A leucine on a short loop between two strands marks the binding site on the target, a bacterial 3'-5' exonuclease domain-containing protein. The binder is a helical minibinder of 68 residues. All structures and binding outcomes described here are computed predictions, not experimental measurements.

Target sequence: MNIVYFDLETQNTFDDVGGRNHIADLKLACGVTWSTDRNDFAVYWEKDATALIAELKSADRVIGFNNINFDYEVLRPYAPAENFRALRTTDMLADIFRTLGFRLSLDSLAKACLGAAKTADGLQSVAWFRAGELDKVAEYCKSDVDITRRVYEFGRDNGFVHYYSKLGSKLKVQVNWK

Starting binder sequence: QGRRLFRRLLRSMSRRQRRRLIRRLRRYGPENMREALDVAFDFYFNNRDDFSPAQREIFAEMVRYRRQ

Computed backbone of the complex, before any changes:
Amino acid sequence: MNIVYFDLETQNTFDDVGGRNHIADLKLACGVTWSTDRNDFAVYWEKDATALIAELKSADRVIGFNNINFDYEVLRPYAPAENFRALRTTDMLADIFRTLGFRLSLDSLAKACLGAAKTADGLQSVAWFRAGELDKVAEYCKSDVDITRRVYEFGRDNGFVHYYSKLGSKLKVQVNWK
Amino acid sequence: QGRRLFRRLLRSMSRRQRRRLIRRLRRYGPENMREALDVAFDFYFNNRDDFSPAQREIFAEMVRYRRQ
Repeated sequence: MNIVYFDLETQNTFDDVGGRNHIADLKLACGVTWSTDRNDFAVYWEKDATALIAELKSADRVIGFNNINFDYEVLRPYAPAENFRALRTTDMLADIFRTLGFRLSLDSLAKACLGAAKTADGLQSVAWFRAGELDKVAEYCKSDVDITRRVYEFGRDNGFVHYYSKLGSKLKVQVNWK
Repeated sequence: QGRRLFRRLLRSMSRRQRRRLIRRLRRYGPENMREALDVAFDFYFNNRDDFSPAQREIFAEMVRYRRQ
């Protein structure tokens, strides 16, 4: 069973493209996968978008965070005929939202589950891309893929993930990721 | 004392609000009243427009209680 963990970074921000209704205008800066069959990362630039989509299609399961509503919409212009709904996706945000009724950030889950803190955000990634600092974009995306994998594995192994409530308690939300 | 606040919250809610909160609590599965109050507060925080000023005051009292 080949499991592929996936995240991407964009060339533009929502402010640059006129709002959250313009996800397809953000453009791919960098996509990163980590594959259980390869036991390694693969880095895809905008010119490699077709190869990235081919890997996602070949996976027995694609694991991500907000893939359905964000990442696949960023990729859609590169493969307009592709049916992204046919990808075998586990979207951790969608699963958590179904239970909690509200959204959590990947950073919140990483802090609560792993004790890990993210050192950058998507705005910083766009700034690096525009400055031509592509190695920083790729390393940031790899870090997010690694965090995605570790949070998924935590939830798979325990049957729940942690998050911090607004009042500061470390809470659990059940997940079914076996 | 937390249980008293929780009961007061439930009494203040419409049937629809109460049903939504109870459904959320069942899905979460809190093991104690502290967890139940924290889950209820997160539900409130993310749905603030659904609550009256009087209901919001009960949640404010909950914050004060939890932060003593």

The leucine is target L167. In the starting design, binder helices 3 and 4 meet its loop, while helix 2 lies against target T99, L100, L171 and K172. Each mutant is made from, and compared with, the incumbent, meaning the best design so far.

## Mutant 1: D42->E

Binder D42, in helix 3, rests against target F102, S165 and K166 and hydrogen-bonds to the K166 backbone. There is reason to expect that D42->E makes binding weaker, and the starting design stays.

No reliable bound arrangement emerges, so contacts cannot explain the result. With the charge unchanged, the extra methylene appears poorly accommodated in this sequence.

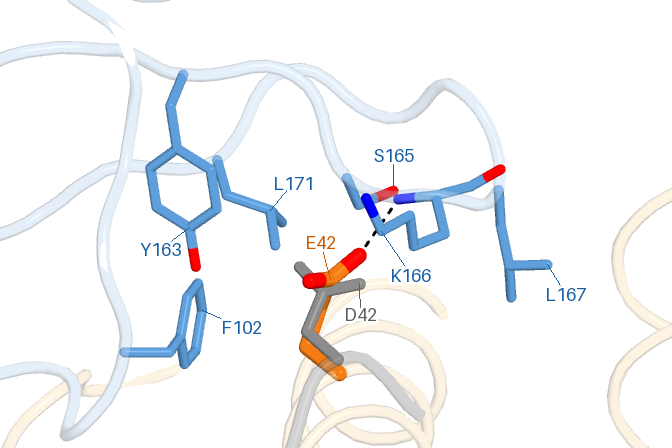
Binder D42->E near target F102, S165 and K166, with the old side chain in gray, the new one in orange and target residues in blue. Throughout, dashed lines are the polar contacts of just the one model drawn; the text goes by what most predictions agree on, which may be fewer bonds.

## Mutant 2: R24->N and Y28->S

In binder helix 2, R24 touches target L100 and hydrogen-bonds to its backbone, while Y28 lies on target L171 and K172 and bonds to the K172 backbone. After R24->N and Y28->S, the binder is predicted to bind tighter, and it becomes the incumbent.

N24 still touches L100, and S28 keeps the bond to K172. Binder R27 gains a backbone-to-backbone hydrogen bond with target Q174, binder V39 meets target L171, and binder R66 bonds to the backbone of target L167. Smaller side chains may let helix 2 settle against the target strand, although neither mutation can be credited alone.

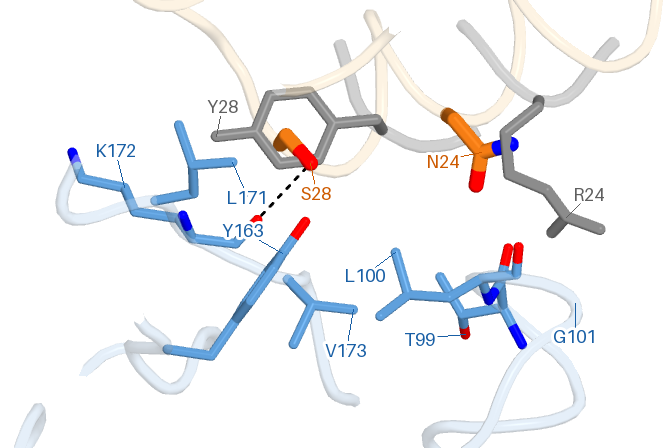
Binder R24->N and Y28->S beside target L100, L171 and K172.

## Mutant 3: S28->H

This mutation puts a ring in place of binder S28, which hydrogen-bonds to the backbone of target K172. The modelled interface with S28->H is worse than that of the incumbent, so serine stays.

H28 contacts target L100, Y163 and L171 and hydrogen-bonds to Y163. However, the K172 bond disappears, as does the backbone bond between binder R27 and target Q174. In this setting, fitting the ring may cost more in backbone bonding than its new contacts return.

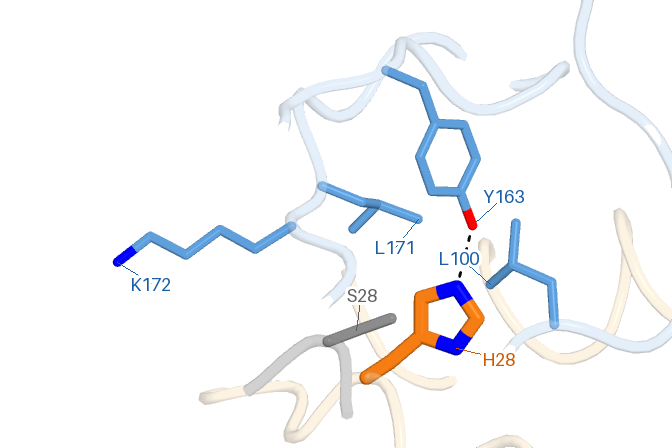
Binder S28->H among target L100, Y163, L171 and K172.

## Mutant 4: D42->E

D42->E now enters a binder carrying N24 and S28, in which D42 still touches target F102, S165 and K166 and bonds to the K166 backbone. Predicted target engagement improves relative to the incumbent, and E42 is carried forward.

E42 keeps the backbone bond, lies against target Y163 and S165, and forms a salt bridge with K166. Binder D38 also gains contact with target L171. The longer acid plausibly helps by reaching the lysine's charge. Because the same mutation fares worse in mutant 1, its benefit seems to depend on the altered helix 2.

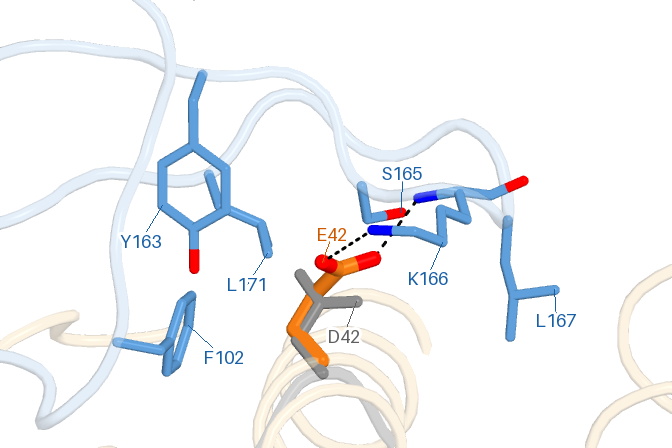
Binder D42->E near target F102, Y163, S165 and K166.

## Mutant 5: F45->L

Binder F45, in helix 3, leans on target K166. F45->L is expected to make binding neither stronger nor weaker, and the incumbent keeps F45.

L45 also touches K166, though binder E42 loses its salt bridge to that residue. An aliphatic side chain can apparently cover the lysine about as well as a ring, and the salt bridge may be only part of what E42 offers.

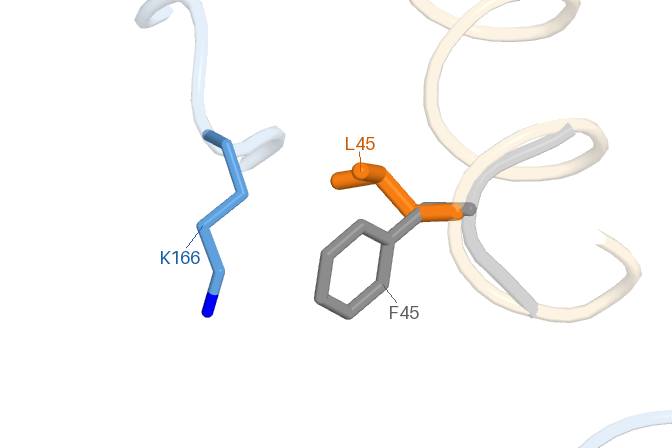
Binder F45->L next to target K166.

## Mutant 6: S28->A and D38->E

Binder S28 bonds to the backbone of target K172. Binder D38, in helix 3, hydrogen-bonds to target S165 and S169, including the S169 backbone, and touches L167 and L171. After S28->A and D38->E, the binder is predicted to bind far more loosely, and both mutations are dropped.

The complex cannot be modelled with confidence. Alanine lacks a hydroxyl, and glutamate may be too long to fit between the target serines, but the two effects cannot be separated.

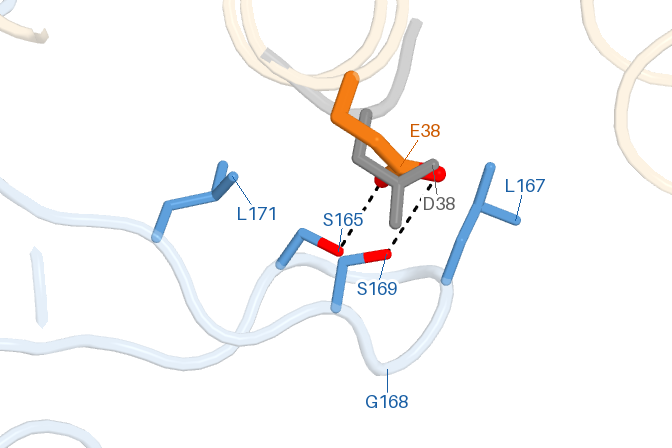
Binder D38->E near target S165, L167, S169 and L171.

## Mutant 7: S28->H

Histidine again replaces binder S28, the partner of the target K172 backbone, this time with E42 present. The computed interface with S28->H is better than that of the incumbent, and H28 is adopted.

H28 hydrogen-bonds to target Y163 and sits against Y163 and L171, while binder D38 loses its L171 contact. Unlike in mutant 3, the ring does not rest on target L100, and the backbone bond from binder R27 to target Q174 survives. The two mutants differ only at position 42, which suggests that E42 seats the binder so that the ring and that bond can coexist.

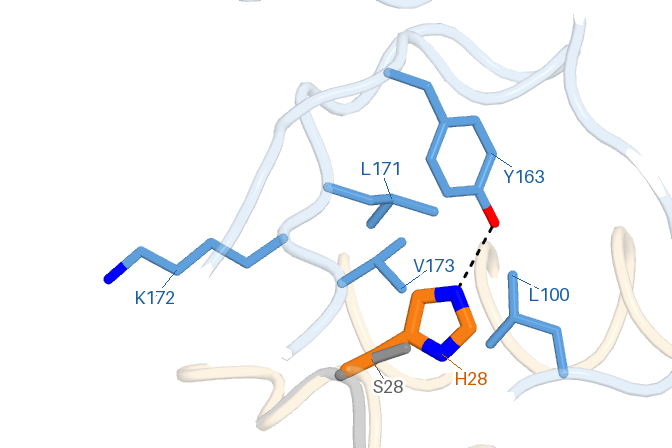
Binder S28->H beside target Y163, L171, K172 and V173.

## Mutant 8: E42->F

Binder E42 contacts target Y163 and S165 and engages both the backbone and the charge of K166. With E42->F, predicted target engagement is greatly reduced, and the incumbent stands.

No dependable placement is found for this mutant. Phenylalanine's side chain can neither accept the hydrogen bond nor pair with lysine, and its bulk may crowd the loop.

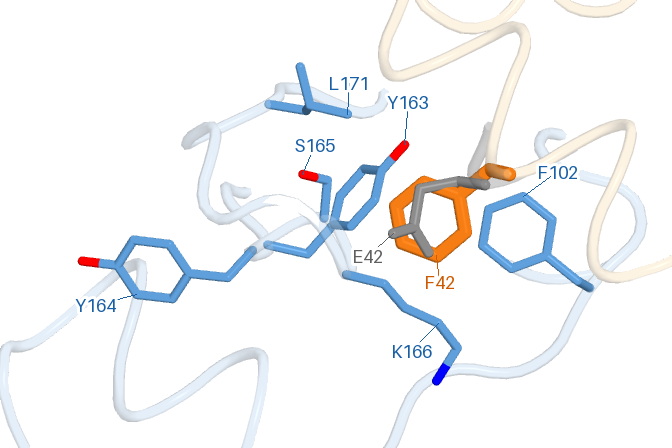
Binder E42->F near target F102, Y163, S165 and K166.

## Mutant 9: E42->I and F45->Y

Both binder residues meet target K166, E42 through a hydrogen bond and a salt bridge, and F45 through packing. There is reason to expect that E42->I with F45->Y makes binding much weaker, and neither is kept.

The bound geometry is again uncertain. Losing the acid at position 42 is a plausible cause, consistent with mutant 8, but the tyrosine may also contribute.

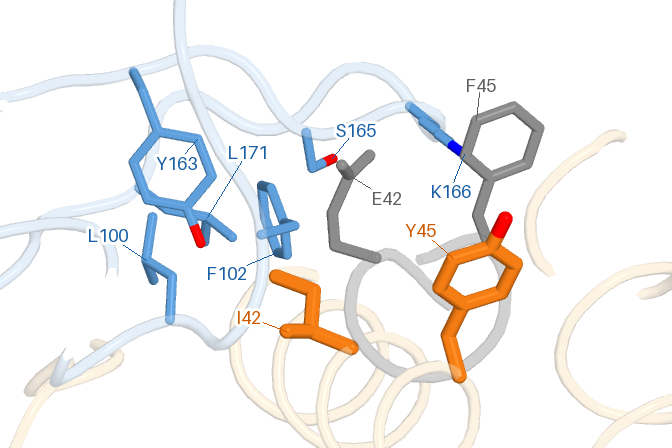
Binder E42->I and F45->Y beside target F102, Y163, S165 and K166.

## Mutant 10: E31->K

Binder E31, in the loop between helices 2 and 3, forms a salt bridge with target K172. After E31->K, the binder is expected to bind more loosely, so E31 remains.

K31 makes no lasting contact with the target. Reversing the charge probably replaces an attraction to K172 with a repulsion.

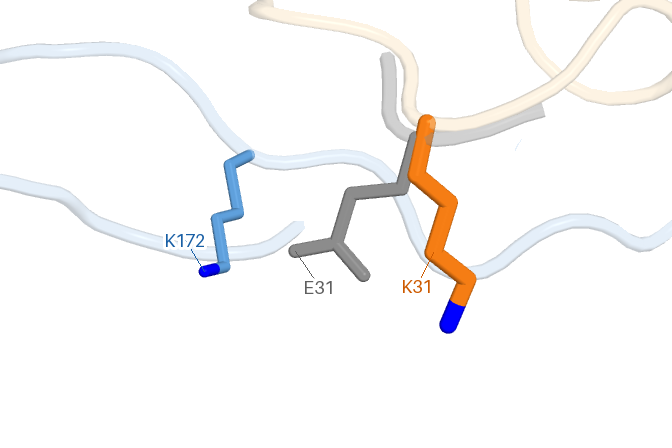
Binder E31->K with target K172.

## Mutant 11: R27->K

Binder R27, in helix 2, touches target T99 and shares a backbone-to-backbone hydrogen bond with target Q174. The predicted interface with R27->K is about equal to that of the incumbent, which is retained.

K27 reproduces both contacts. This fits an exchange between two long, positive side chains at a position whose hydrogen bond uses only main-chain atoms.

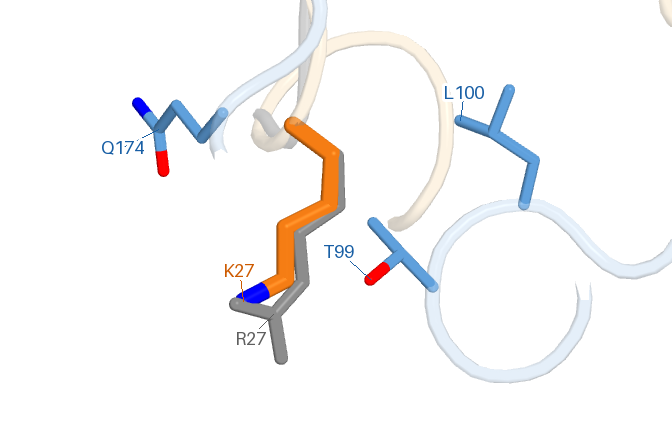
Binder R27->K near target T99, L100 and Q174.

## Mutant 12: D38->H and F45->Q

Binder D38 hydrogen-bonds to target S165 and S169 and touches L167, while binder F45 covers target K166. Together, D38->H and F45->Q sharply reduce modelled target engagement, and both are discarded.

No trustworthy complex is obtained. As in mutant 6, a large loss accompanies replacement of D38, suggesting that the serines favor a short carboxylate. Each case includes a second mutation, however, so D38 is never tested alone.

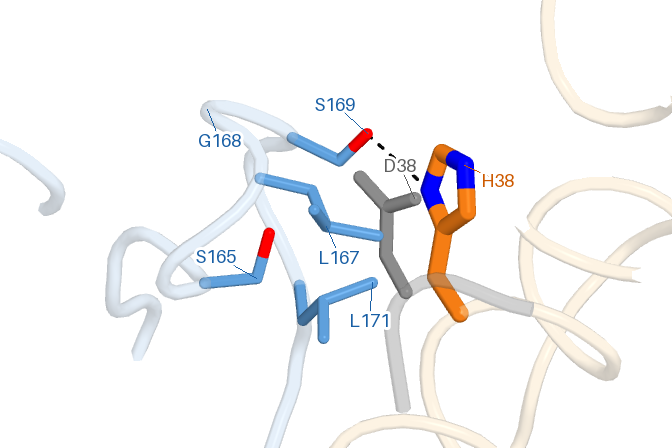
Binder D38->H near target S165, L167 and S169.

## Mutant 13: V63->A

Binder V63, in helix 4, sits against target L167. V63->A is expected to make binding weaker, and valine stays.

A63 only grazes the leucine. Binder R66 gains a hydrogen bond to target S169, but this apparently does not make up for the lost hydrophobic packing.

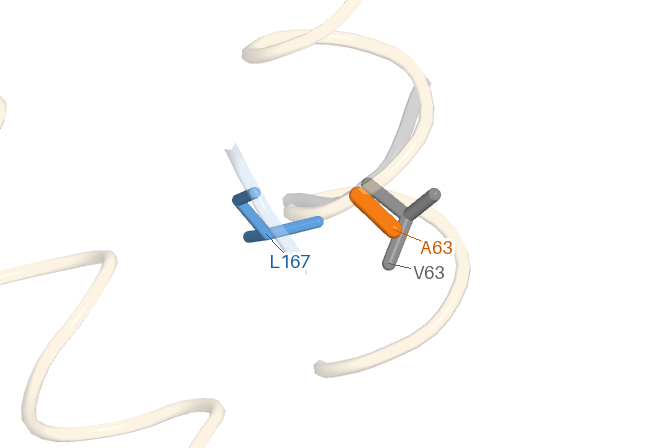
Binder V63->A next to target L167.

## Mutant 14: R66->K

Binder R66, also in helix 4, lies along target L167 and hydrogen-bonds to its backbone. After R66->K, the binder is predicted to bind much more loosely, and the mutation is rejected.

K66 loses both interactions and merely brushes target S169. In helix 3, binder E35 leaves target L171 and binder D38 loses its bond and packing with target S165, although binder E42 gains contact with target F102. Arginine's reach and broad guanidinium group may hold the binder in register on the loop, which positive charge alone seems unable to do.

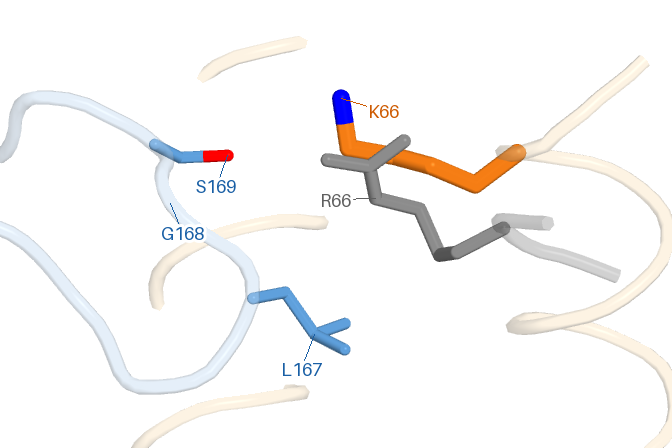
Binder R66->K near target L167, G168 and S169.

## Mutant 15: R27->A

This mutation shortens binder R27, which contacts target T99 and bonds through its backbone to target Q174. The computed interface with R27->A is better than that of the incumbent, and A27 is kept.

The Q174 bond persists, the T99 contact goes and nothing new appears, so the contacts do not explain the gain. Alanine's strong helix preference, or the removal of a positive charge that lysine preserves, may help in this arginine-rich segment.

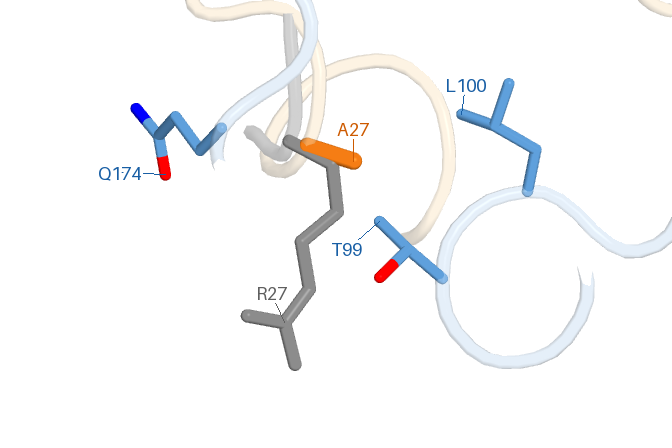
Binder R27->A near target T99, L100 and Q174.

## The final design and what the target favors

The best design overall is mutant 15, which carries R24->N, R27->A, Y28->H and D42->E relative to the start. It is predicted to be far better than the starting design, and its interface is modelled with confidence.

Final binder sequence: QGRRLFRRLLRSMSRRQRRRLIRNLRAHGPENMREALDVAFEFYFNNRDDFSPAQREIFAEMVRYRRQ

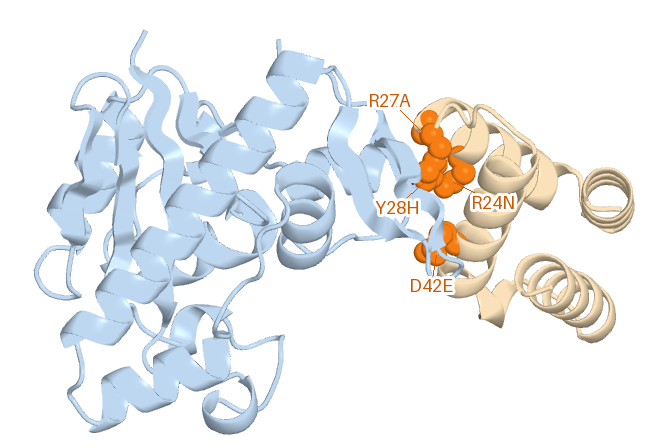
The whole final complex, with the target in pale blue, the binder in pale orange and side chains that differ from the start as orange spheres.

The predictions favor a binder that holds the target segment from S165 to S169 with two helices. Helix 3 supplies a short acid, D38, for the two serines, and a longer one, E42, for target K166. Binder F41 packs against target K166 and L167, and either phenylalanine or leucine serves at position 45. Helix 4 covers L167 with the hydrophobic V63 and with R66, which also bonds to its backbone.

Beside this core, the predictions favor binder H28 against target Y163 and L171, and an acid at binder position 31 opposite target K172. Binder position 27 reaches target Q174 through its backbone and does best with alanine among the residues tried. Binder N24 bonds to the backbone of target L100, though its separate value is untested.

Changes to avoid are lysine at binder positions 31 or 66, alanine at 63, a bulky nonpolar residue at 42 and, less certainly, replacement of D38. The preferences also depend on one another: E42 is favored only after the mutations at 24 and 28, and H28 is favored over serine only with E42 in place.